The binder covers a mostly helical surface on a bacterial DUF2853 family protein, where two helices from the latter part of the chain lie beside a loop near the N-terminus. The patch mixes charged side chains with small nonpolar ones and exposed backbone groups.

Target sequence: MAEDWAVDVKKYASDADEKAIAGIVRHCGIALQKRDSSLVSFSDKDEVARVRDNFLKKKLGLNSPDSELDQAISAVAAKMKGDRTKNRVTVYYLLAEHFGKLSTFI

The starting binder is a nanobody (VHH): QVQLQESGGGLVQAGGSLRLSCTASGRTFDLFYMGWFRQAPGKDREFVAAINPSGGSTDNAGSVKGRFTISRDNAKNTVYLQMNSLKPEDTAVYYCAARGPGIRRSSEDYYYWGQGTQVTVSS

The predicted pose of the binder on its target:
């Protein structure tokens, strides 16, 4: 089953890099096969902490203070506020773009 | 990806003014901290000014404080540098740059760069 994750990404980043999207899809792996794990809940403090610690710090290799990482997550959440559900691929794309780390996924 | 393009450079006499513009592609411009840098021949790239995403917080290098003002218009995806009381020492290529969170003065901390616009101040 192929889901076109690029459609939602391009709502926010119309010039989105298709190779980077594909790389983020590969990184998410089997999480994309279930609805709950393919979405990010910004009201869930444990989910936000996992995005900060596992994606931003570990995968992207960021050494920024937690306050800057949390600020970026909040900014992406605010940008996506018009969608009731937040696709994990889109959240990760916008965060990687925000920190200049899209090349990690190409 | 974010693409930046500067404009508004040129030749101006000392004491004069110029306004530089930098336009950004895409719909995520309002998430970025923006900066202006400059580079004179034979010198390192130097911080000029930076601005947060809302435009409410700015930082200016001491050498341009009181003379240059950074501002932004998020509806137009544009950041500006108003340069007043120009001096020959301000002659340089001016670069627009973007990064994620935080105002930073080091060029190494900015991820996206424009191609630059020449400003020449004659005495």
């Amino acid at each position: 089953m192929a889901e076109d994750w690029a459609v939602d990404v391009k709502k926010y980043a119309s010039d989105a890099d298709e190779k980077a999207i594909a790389g983020i899809v590969r990184h998410c792996g089997i999480a994309l096969q279930k609805r709950d794990s393919s979405l990010v809940s910004f009201s869930d403090k444990d989910e936000v902490a996992r995005v900060r610690d596992n994606f931003l710090k570990k995968k992207l290799g960021l050494n920024s203070p937690d306050s800057e990482l949390d600020q970026a997550i909040s900014a992406v959440a605010a940008k996506m506020k018009g969608d009731r559900t937040k696709n994990r691929v889109t959240v990760y794309y916008l965060l990687a773009e925000h920190f200049g780390k899209l090349s990690t996924f190409i | 990806q974010v693409q930046l393009q500067e404009s508004g450079g040129g030749l101006v006499q000392a004491g004069g003014s110029l306004r530089l513009s930098c336009t950004a592609s895409g719909r995520t411009f309002d998430l970025f901290y923006m900066g202006w840098f400059r580079q004179a021949p034979g010198k390192d790239r130097e911080f000029v000014a930076a601005i947060n995403p809302s435009g409410g917080s700015t930082d200016n290098a001491g050498s341009v404080k009181g003379r240059f003002t950074i501002s932004r218009d998020n509806a137009k995806n544009t950041v500006y540098l108003q340069m007043n009381s120009l001096k020959p020492e301000d002659t340089a290529v001016y670069y627009c740059a973007a990064r994620g969170p935080g105002i930073r003065r080091s060029s190494e901390d900015y991820y996206y760069w424009g191609q630059g616009t020449q400003v020449t101040v004659s005495s």

Residues are numbered sequentially along each chain, not by an antibody scheme. All structures and changes in binding here are computed, not measured.

Initially, the binder's CDR1 loop reaches target Lys11, Gln71, Ala75, Lys79, Glu97 and His98, while CDR3 meets target Glu68 and the stretch from Glu97 to Gly100. Each mutant is made from, and compared with, the working design, meaning the best so far. Mutations are always in the binder.

What does Gly26His/Phe32His do in CDR1, where Gly26 grazes target Ser14 and Phe32 rests against target Glu97 and His98?

Prediction: The mutant is a far poorer predicted binder, with no reliable placement on the target. Histidine may be too polar to replace the phenyl ring or too bulky to replace glycine; the pair cannot separate these effects.

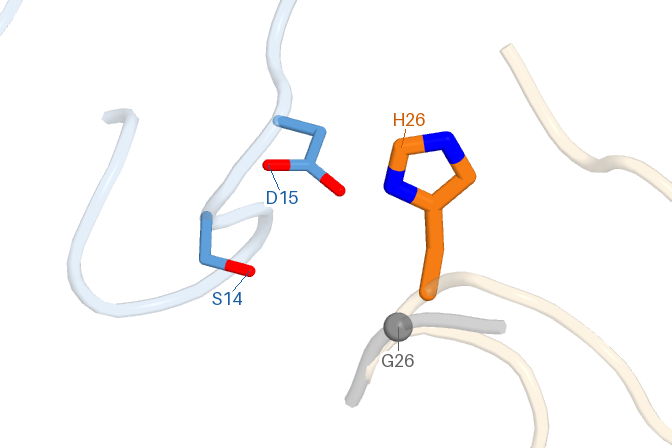
Gly26His near target Ser14 and Asp15, with the old residue in gray, the new in orange and the target's residues in blue. Only one of the repeated predictions is pictured each time, with dashes for its possible hydrogen bonds; the discussion ignores those that don't recur across predictions.

Tyr112 in CDR3 hydrogen-bonds to the backbone of target Glu97. How does Tyr112Thr fare?

Prediction: It gives a much poorer predicted binder whose position is uncertain. Threonine keeps a hydroxyl but probably cannot carry it far enough to reach that backbone.

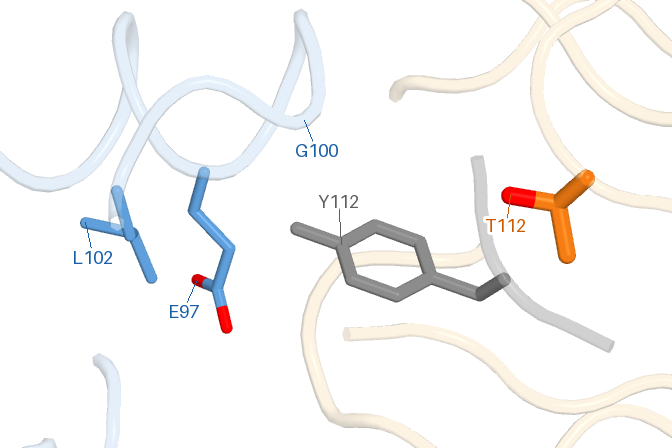
Tyr112Thr beside target Glu97, Gly100 and Leu102.

What follows from Asn52Asp, at a CDR2 position with no consistent target contact?

Prediction: This is a better predicted binder and becomes the working design. Asp52 has no consistent contact either, but binder Val2 gains a backbone hydrogen bond to target Glu97, and binder Tyr112 settles against target Gly100. The effect may be indirect, since the contacts at position 52 do not explain it.

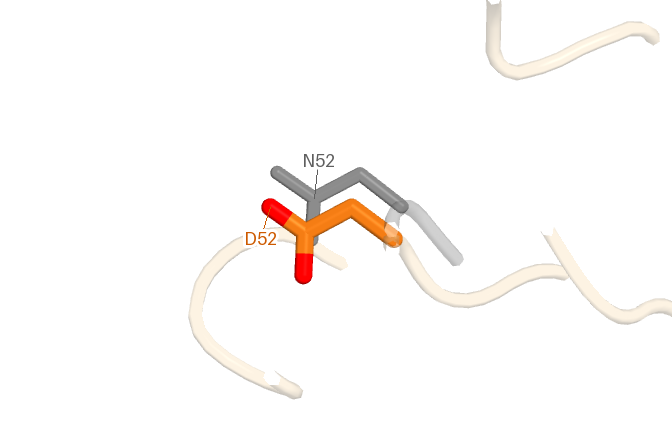
Asn52Asp, with no target residue near enough to draw.

The binder's Gly100, in CDR3, shares a backbone-to-backbone hydrogen bond with target His98. What happens with Gly100Ser?

Prediction: A far poorer predicted binder results, without a dependable bound structure. Such a close backbone approach may leave no room for a side chain, or may need a conformation that favors glycine.

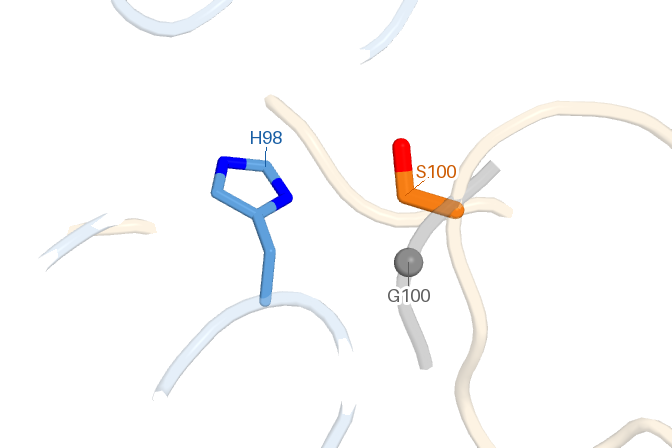
Gly100Ser next to target His98.

Leu31 in CDR1 lies against target Ala75 and Lys79, and Pro101 in CDR3 against target Glu68, His98 and Phe99. What is the effect of Leu31Tyr/Pro101Val?

Prediction: The pair makes a much poorer predicted binder, and its contacts cannot be assigned. Tyrosine may crowd the target helix, or branched valine may distort CDR3.

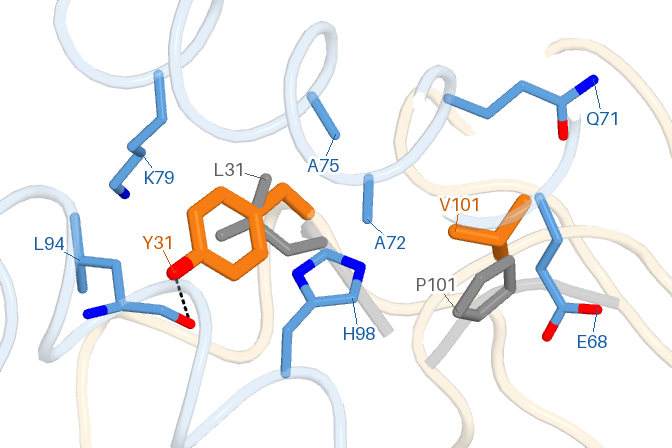
Leu31Tyr/Pro101Val among target residues including Glu68, Ala75, Lys79 and His98.

Arg27 in CDR1 hydrogen-bonds to the backbone of target Lys11 and, through its own backbone, to target Lys79. Gly56 in CDR2 has no lasting contact. How does Arg27Lys/Gly56Ser compare?

Prediction: The mutant is a better predicted binder, so both mutations join Asn52Asp in the working design. Lys27 keeps the positive charge and the bond to target Lys79 but loses the one to Lys11, which therefore seems dispensable. Ser56 has no lasting contact. The contacts do not explain the gain, and neither mutation can take sole credit.

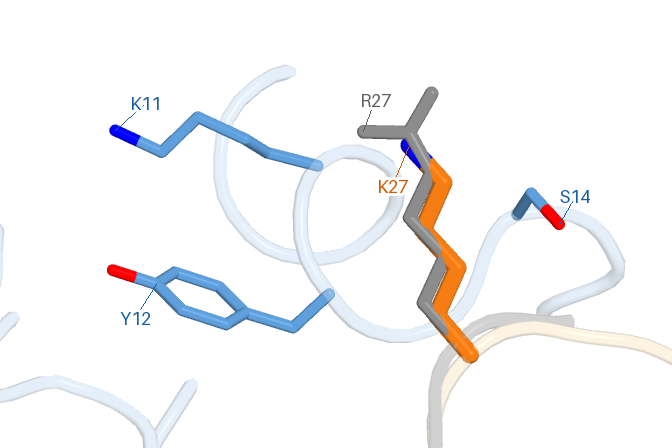
Arg27Lys beside target Lys11, Tyr12 and Ser14.

Binder Tyr112 now leans on target Glu97 and Gly100 while bonding to the Glu97 backbone. What does Tyr112Met bring?

Prediction: It yields a far poorer predicted binder with no settled orientation. Methionine offers nonpolar bulk, but the flat ring and its hydroxyl are probably what this site needs.

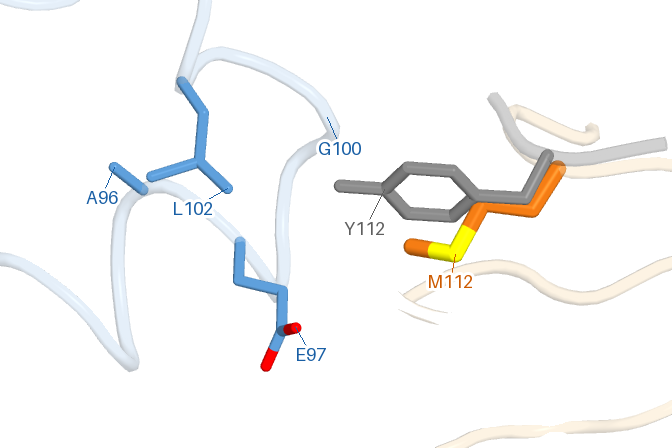
Tyr112Met with target Ala96, Glu97, Gly100 and Leu102.

Thr28 in CDR1 touches target Ala13 and hydrogen-bonds to target Glu97. What comes of Thr28Val?

Prediction: This is a much poorer predicted binder. Val28 only brushes target Tyr12, Lys79, Leu94 and Glu97. Valine has nearly the shape of threonine, with a methyl in place of the hydroxyl, so the lost hydrogen bond is the likely cause.

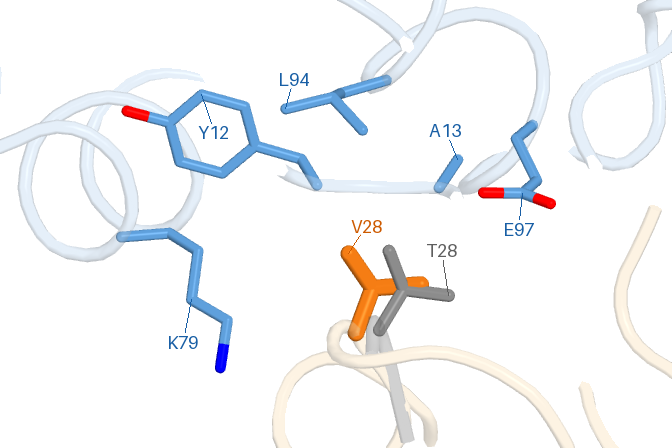
Thr28Val amid target Tyr12, Ala13, Lys79, Leu94 and Glu97.

Binder Pro101 sits against target Glu68, Ala72, His98 and Phe99. How does Pro101Gly turn out?

Prediction: A far better predicted binder emerges and becomes the working design. Gly101 makes a backbone hydrogen bond to target His98, and binder Leu31 gains one to the same residue. Unlike proline, glycine has a backbone NH and bends freely, which plausibly lets the loops fit more closely around this histidine.

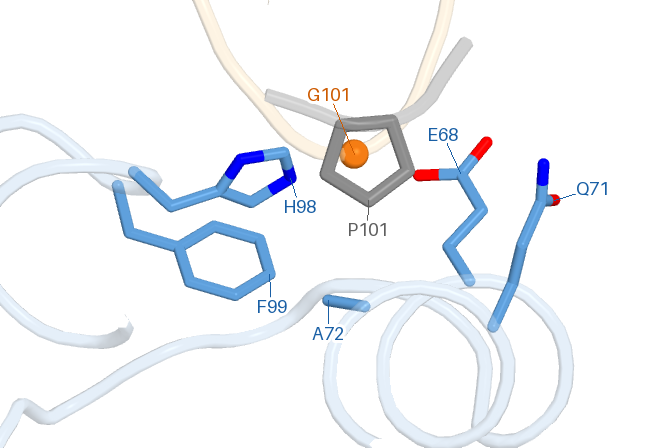
Pro101Gly near target Glu68, Gln71, Ala72, His98 and Phe99.

What about Tyr112Leu, given that the tyrosine still bonds to the backbone of target Glu97 and contacts target Glu97 and Gly100?

Prediction: Leucine makes a far poorer predicted binder that cannot be placed with confidence. Like threonine and methionine, it presumably cannot combine ring packing with a long-reaching hydrogen bond.

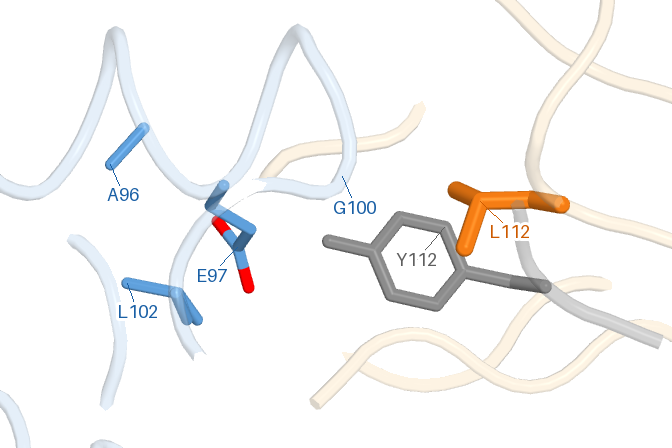
Tyr112Leu beside target Ala96, Glu97, Gly100 and Leu102.

Binder Lys27 rests on target Ser14 and bonds through its backbone to target Lys79, while Gly102 in CDR3 just reaches target Glu68. What does Lys27Asp/Gly102His do?

Prediction: The result is a much poorer predicted binder with no clear docking position. Aspartate may be repelled by nearby acidic target residues such as Asp15, or histidine may crowd CDR3.

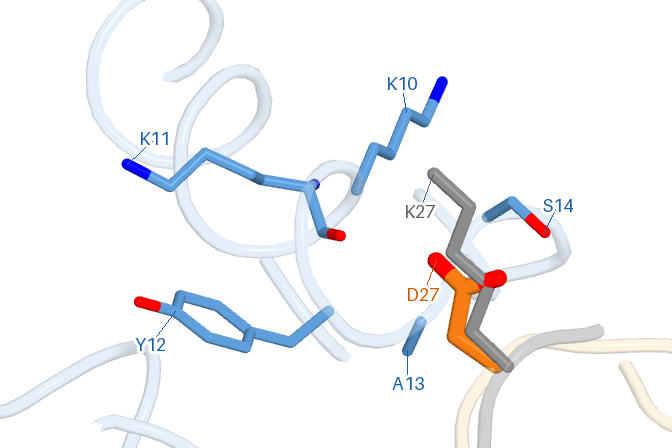
Lys27Asp, laid onto the earlier design's pose, with target Lys10 through Ser14.

Binder Leu31 contacts target Ala75 and Lys79 and has a backbone bond to target His98. Arg104 in CDR3 forms a salt bridge with target Glu68. How does Leu31Tyr/Arg104Glu fare?

Prediction: It is a far poorer predicted binder, lacking a trustworthy pose. Glutamate would put like charges together where the salt bridge lies. Leu31Tyr may also contribute, but it has not been tested alone.

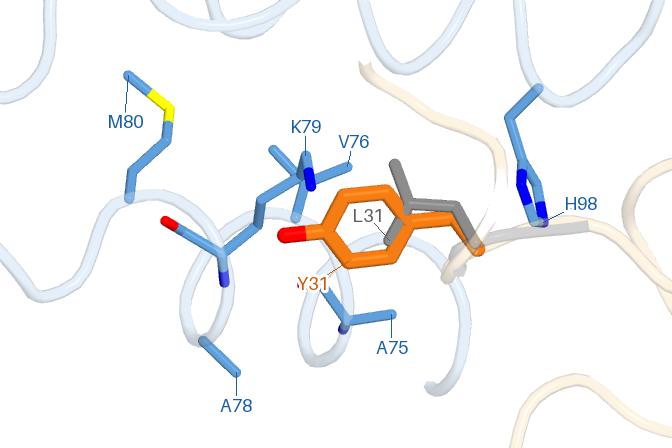
Leu31Tyr, superimposed on the earlier design's pose, near target Ala75, Lys79 and His98.

What happens with Thr28Gln, where the threonine fits against target Ala13 and Glu97 and hydrogen-bonds to the latter?

Prediction: Glutamine gives a much poorer predicted binder, and its interface is undefined. Taken with Thr28Val, this suggests that the site needs both compact size and a hydrogen-bonding group.

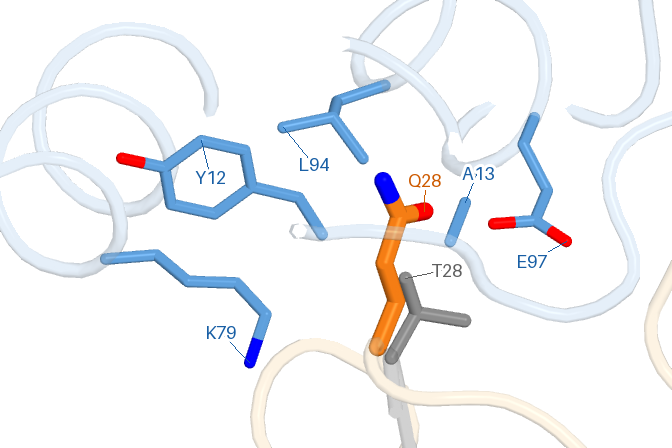
Thr28Gln, laid onto the earlier design's pose, among target Tyr12, Ala13, Lys79, Leu94 and Glu97.

In CDR3, Gly101 bonds through its backbone to target His98, and Tyr111 lies over target Phe99 and Gly100. What follows from Gly101His/Tyr111Thr?

Prediction: A far poorer predicted binder follows, with no reliable bound arrangement. Histidine may obstruct the close backbone approach, threonine may cover too little surface, or both.

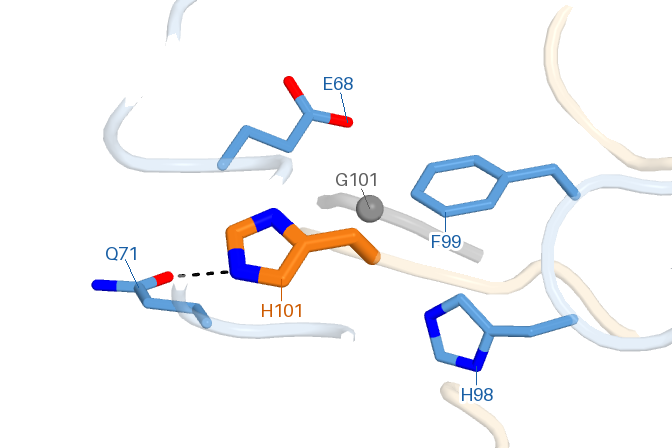
Gly101His near target Glu68, Gln71, His98 and Phe99.

How does Lys27Ile compare, replacing the lysine that touches target Ser14 and has a backbone bond to target Lys79?

Prediction: This mutation alone makes a much poorer predicted binder of uncertain placement. Isoleucine could in principle form the same backbone bond, so the lost charge or the branching near the backbone is probably responsible.

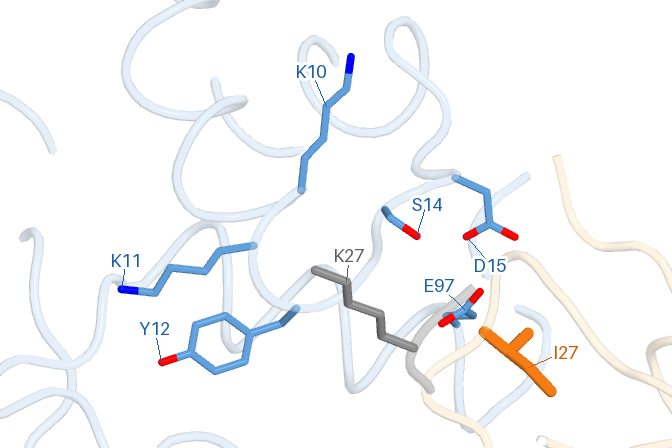
Lys27Ile, overlaid on the earlier design's pose, near target Lys11, Ser14, Asp15 and Glu97.

In CDR1, Leu31 meets target Ala75, Lys79 and His98, and Tyr33 hydrogen-bonds to target Gln71. What is the effect of Leu31Lys/Tyr33Lys?

Prediction: The mutant is a far poorer predicted binder with no dependable pose. Lys31 would bring positive charge near target Lys79, and flexible Lys33 may not reproduce the tyrosine's bond. Either could account for the loss.

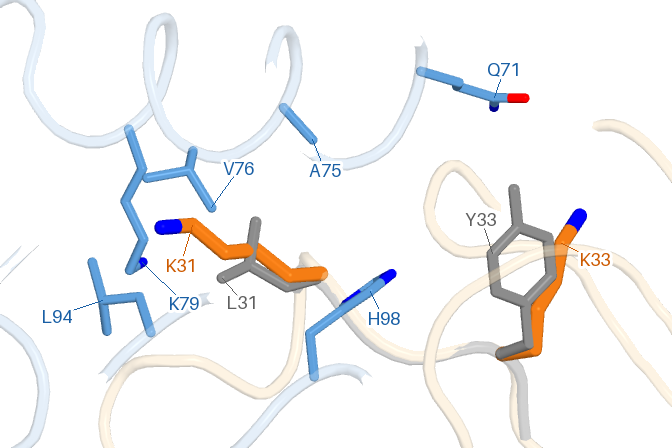
Leu31Lys/Tyr33Lys, laid onto the earlier design's pose, near target Gln71, Ala75, Lys79 and His98.

What does Lys27Asn/Tyr111Leu do, with Lys27 contacting target Ser14 and Lys79, and Tyr111 covering target Phe99 and Gly100?

Prediction: Together they give a much poorer predicted binder, whose contacts remain unresolved. A positive charge and an aromatic ring disappear at once, and either may matter.

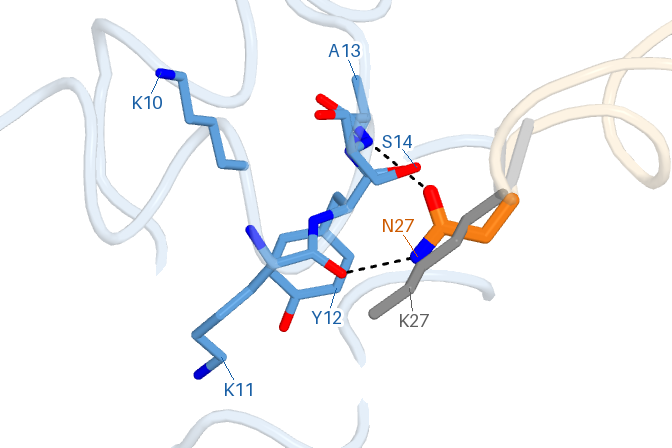
Lys27Asn beside target Lys10 through Ser14.

How does Tyr111Trp fare, changing the ring that rests on target Phe99 and Gly100?

Prediction: Tryptophan makes a far poorer predicted binder, with no convincing fit to the target. Aromatic character alone seems insufficient: the larger ring may not fit, or the hydroxyl may have a role that the contacts do not reveal.

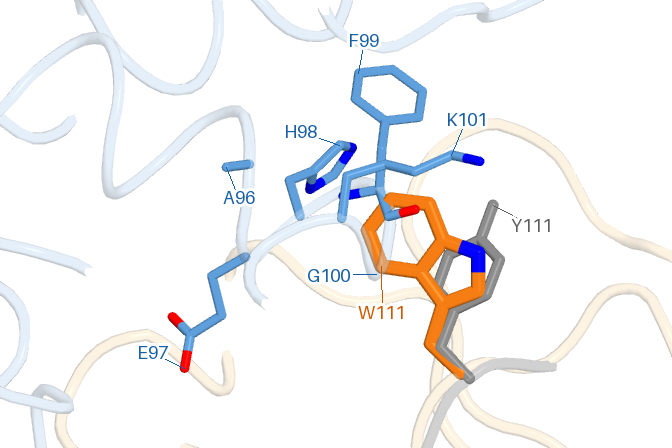
Tyr111Trp, superimposed on the earlier design's pose, with target Ala96 through Lys101.

The best design overall carries Arg27Lys/Asn52Asp/Gly56Ser/Pro101Gly. It is a far better predicted binder than the starting nanobody, and its interface is modelled with confidence.

Final sequence: QVQLQESGGGLVQAGGSLRLSCTASGKTFDLFYMGWFRQAPGKDREFVAAIDPSGSSTDNAGSVKGRFTISRDNAKNTVYLQMNSLKPEDTAVYYCAARGGGIRRSSEDYYYWGQGTQVTVSS

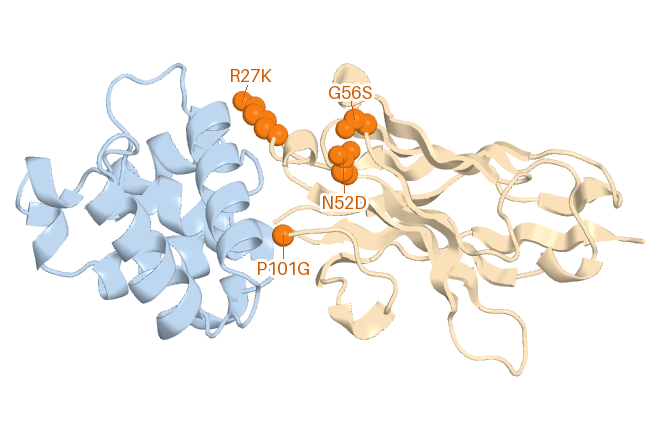
The final complex, with the target in pale blue, the binder in pale orange and the side chains that differ from the start as orange spheres.

Against this target, the predictions favor a binder that brings its backbone close to target His98, hydrogen-bonding to it from binder positions 31, 100 and 101. Glycine is preferred at the latter two. They also favor tyrosine at binder position 111, over target Phe99 and Gly100, and at 112, reaching the backbone of target Glu97. Binder position 28 is best served by threonine, whose compact side chain hydrogen-bonds to that same glutamate.

Around this center, the modelled interface keeps binder Leu31 and Phe32 for nonpolar packing, binder Tyr33 for its bond to target Gln71, and salt bridges from binder Asp30 to target Lys79 and from binder Arg104 to target Glu68, although none of these is tested singly. A long, positive side chain appears to suit binder position 27, and aspartate is favored at 52 despite making no consistent contact.

The predictions argue against serine at binder position 100, isoleucine at 27, valine or glutamine at 28, tryptophan at 111, and threonine, methionine or leucine at 112. Charge reversals at 27 or 104 and added bulk at 31, 101 or 102 also look unfavorable, though that evidence comes only from paired mutations.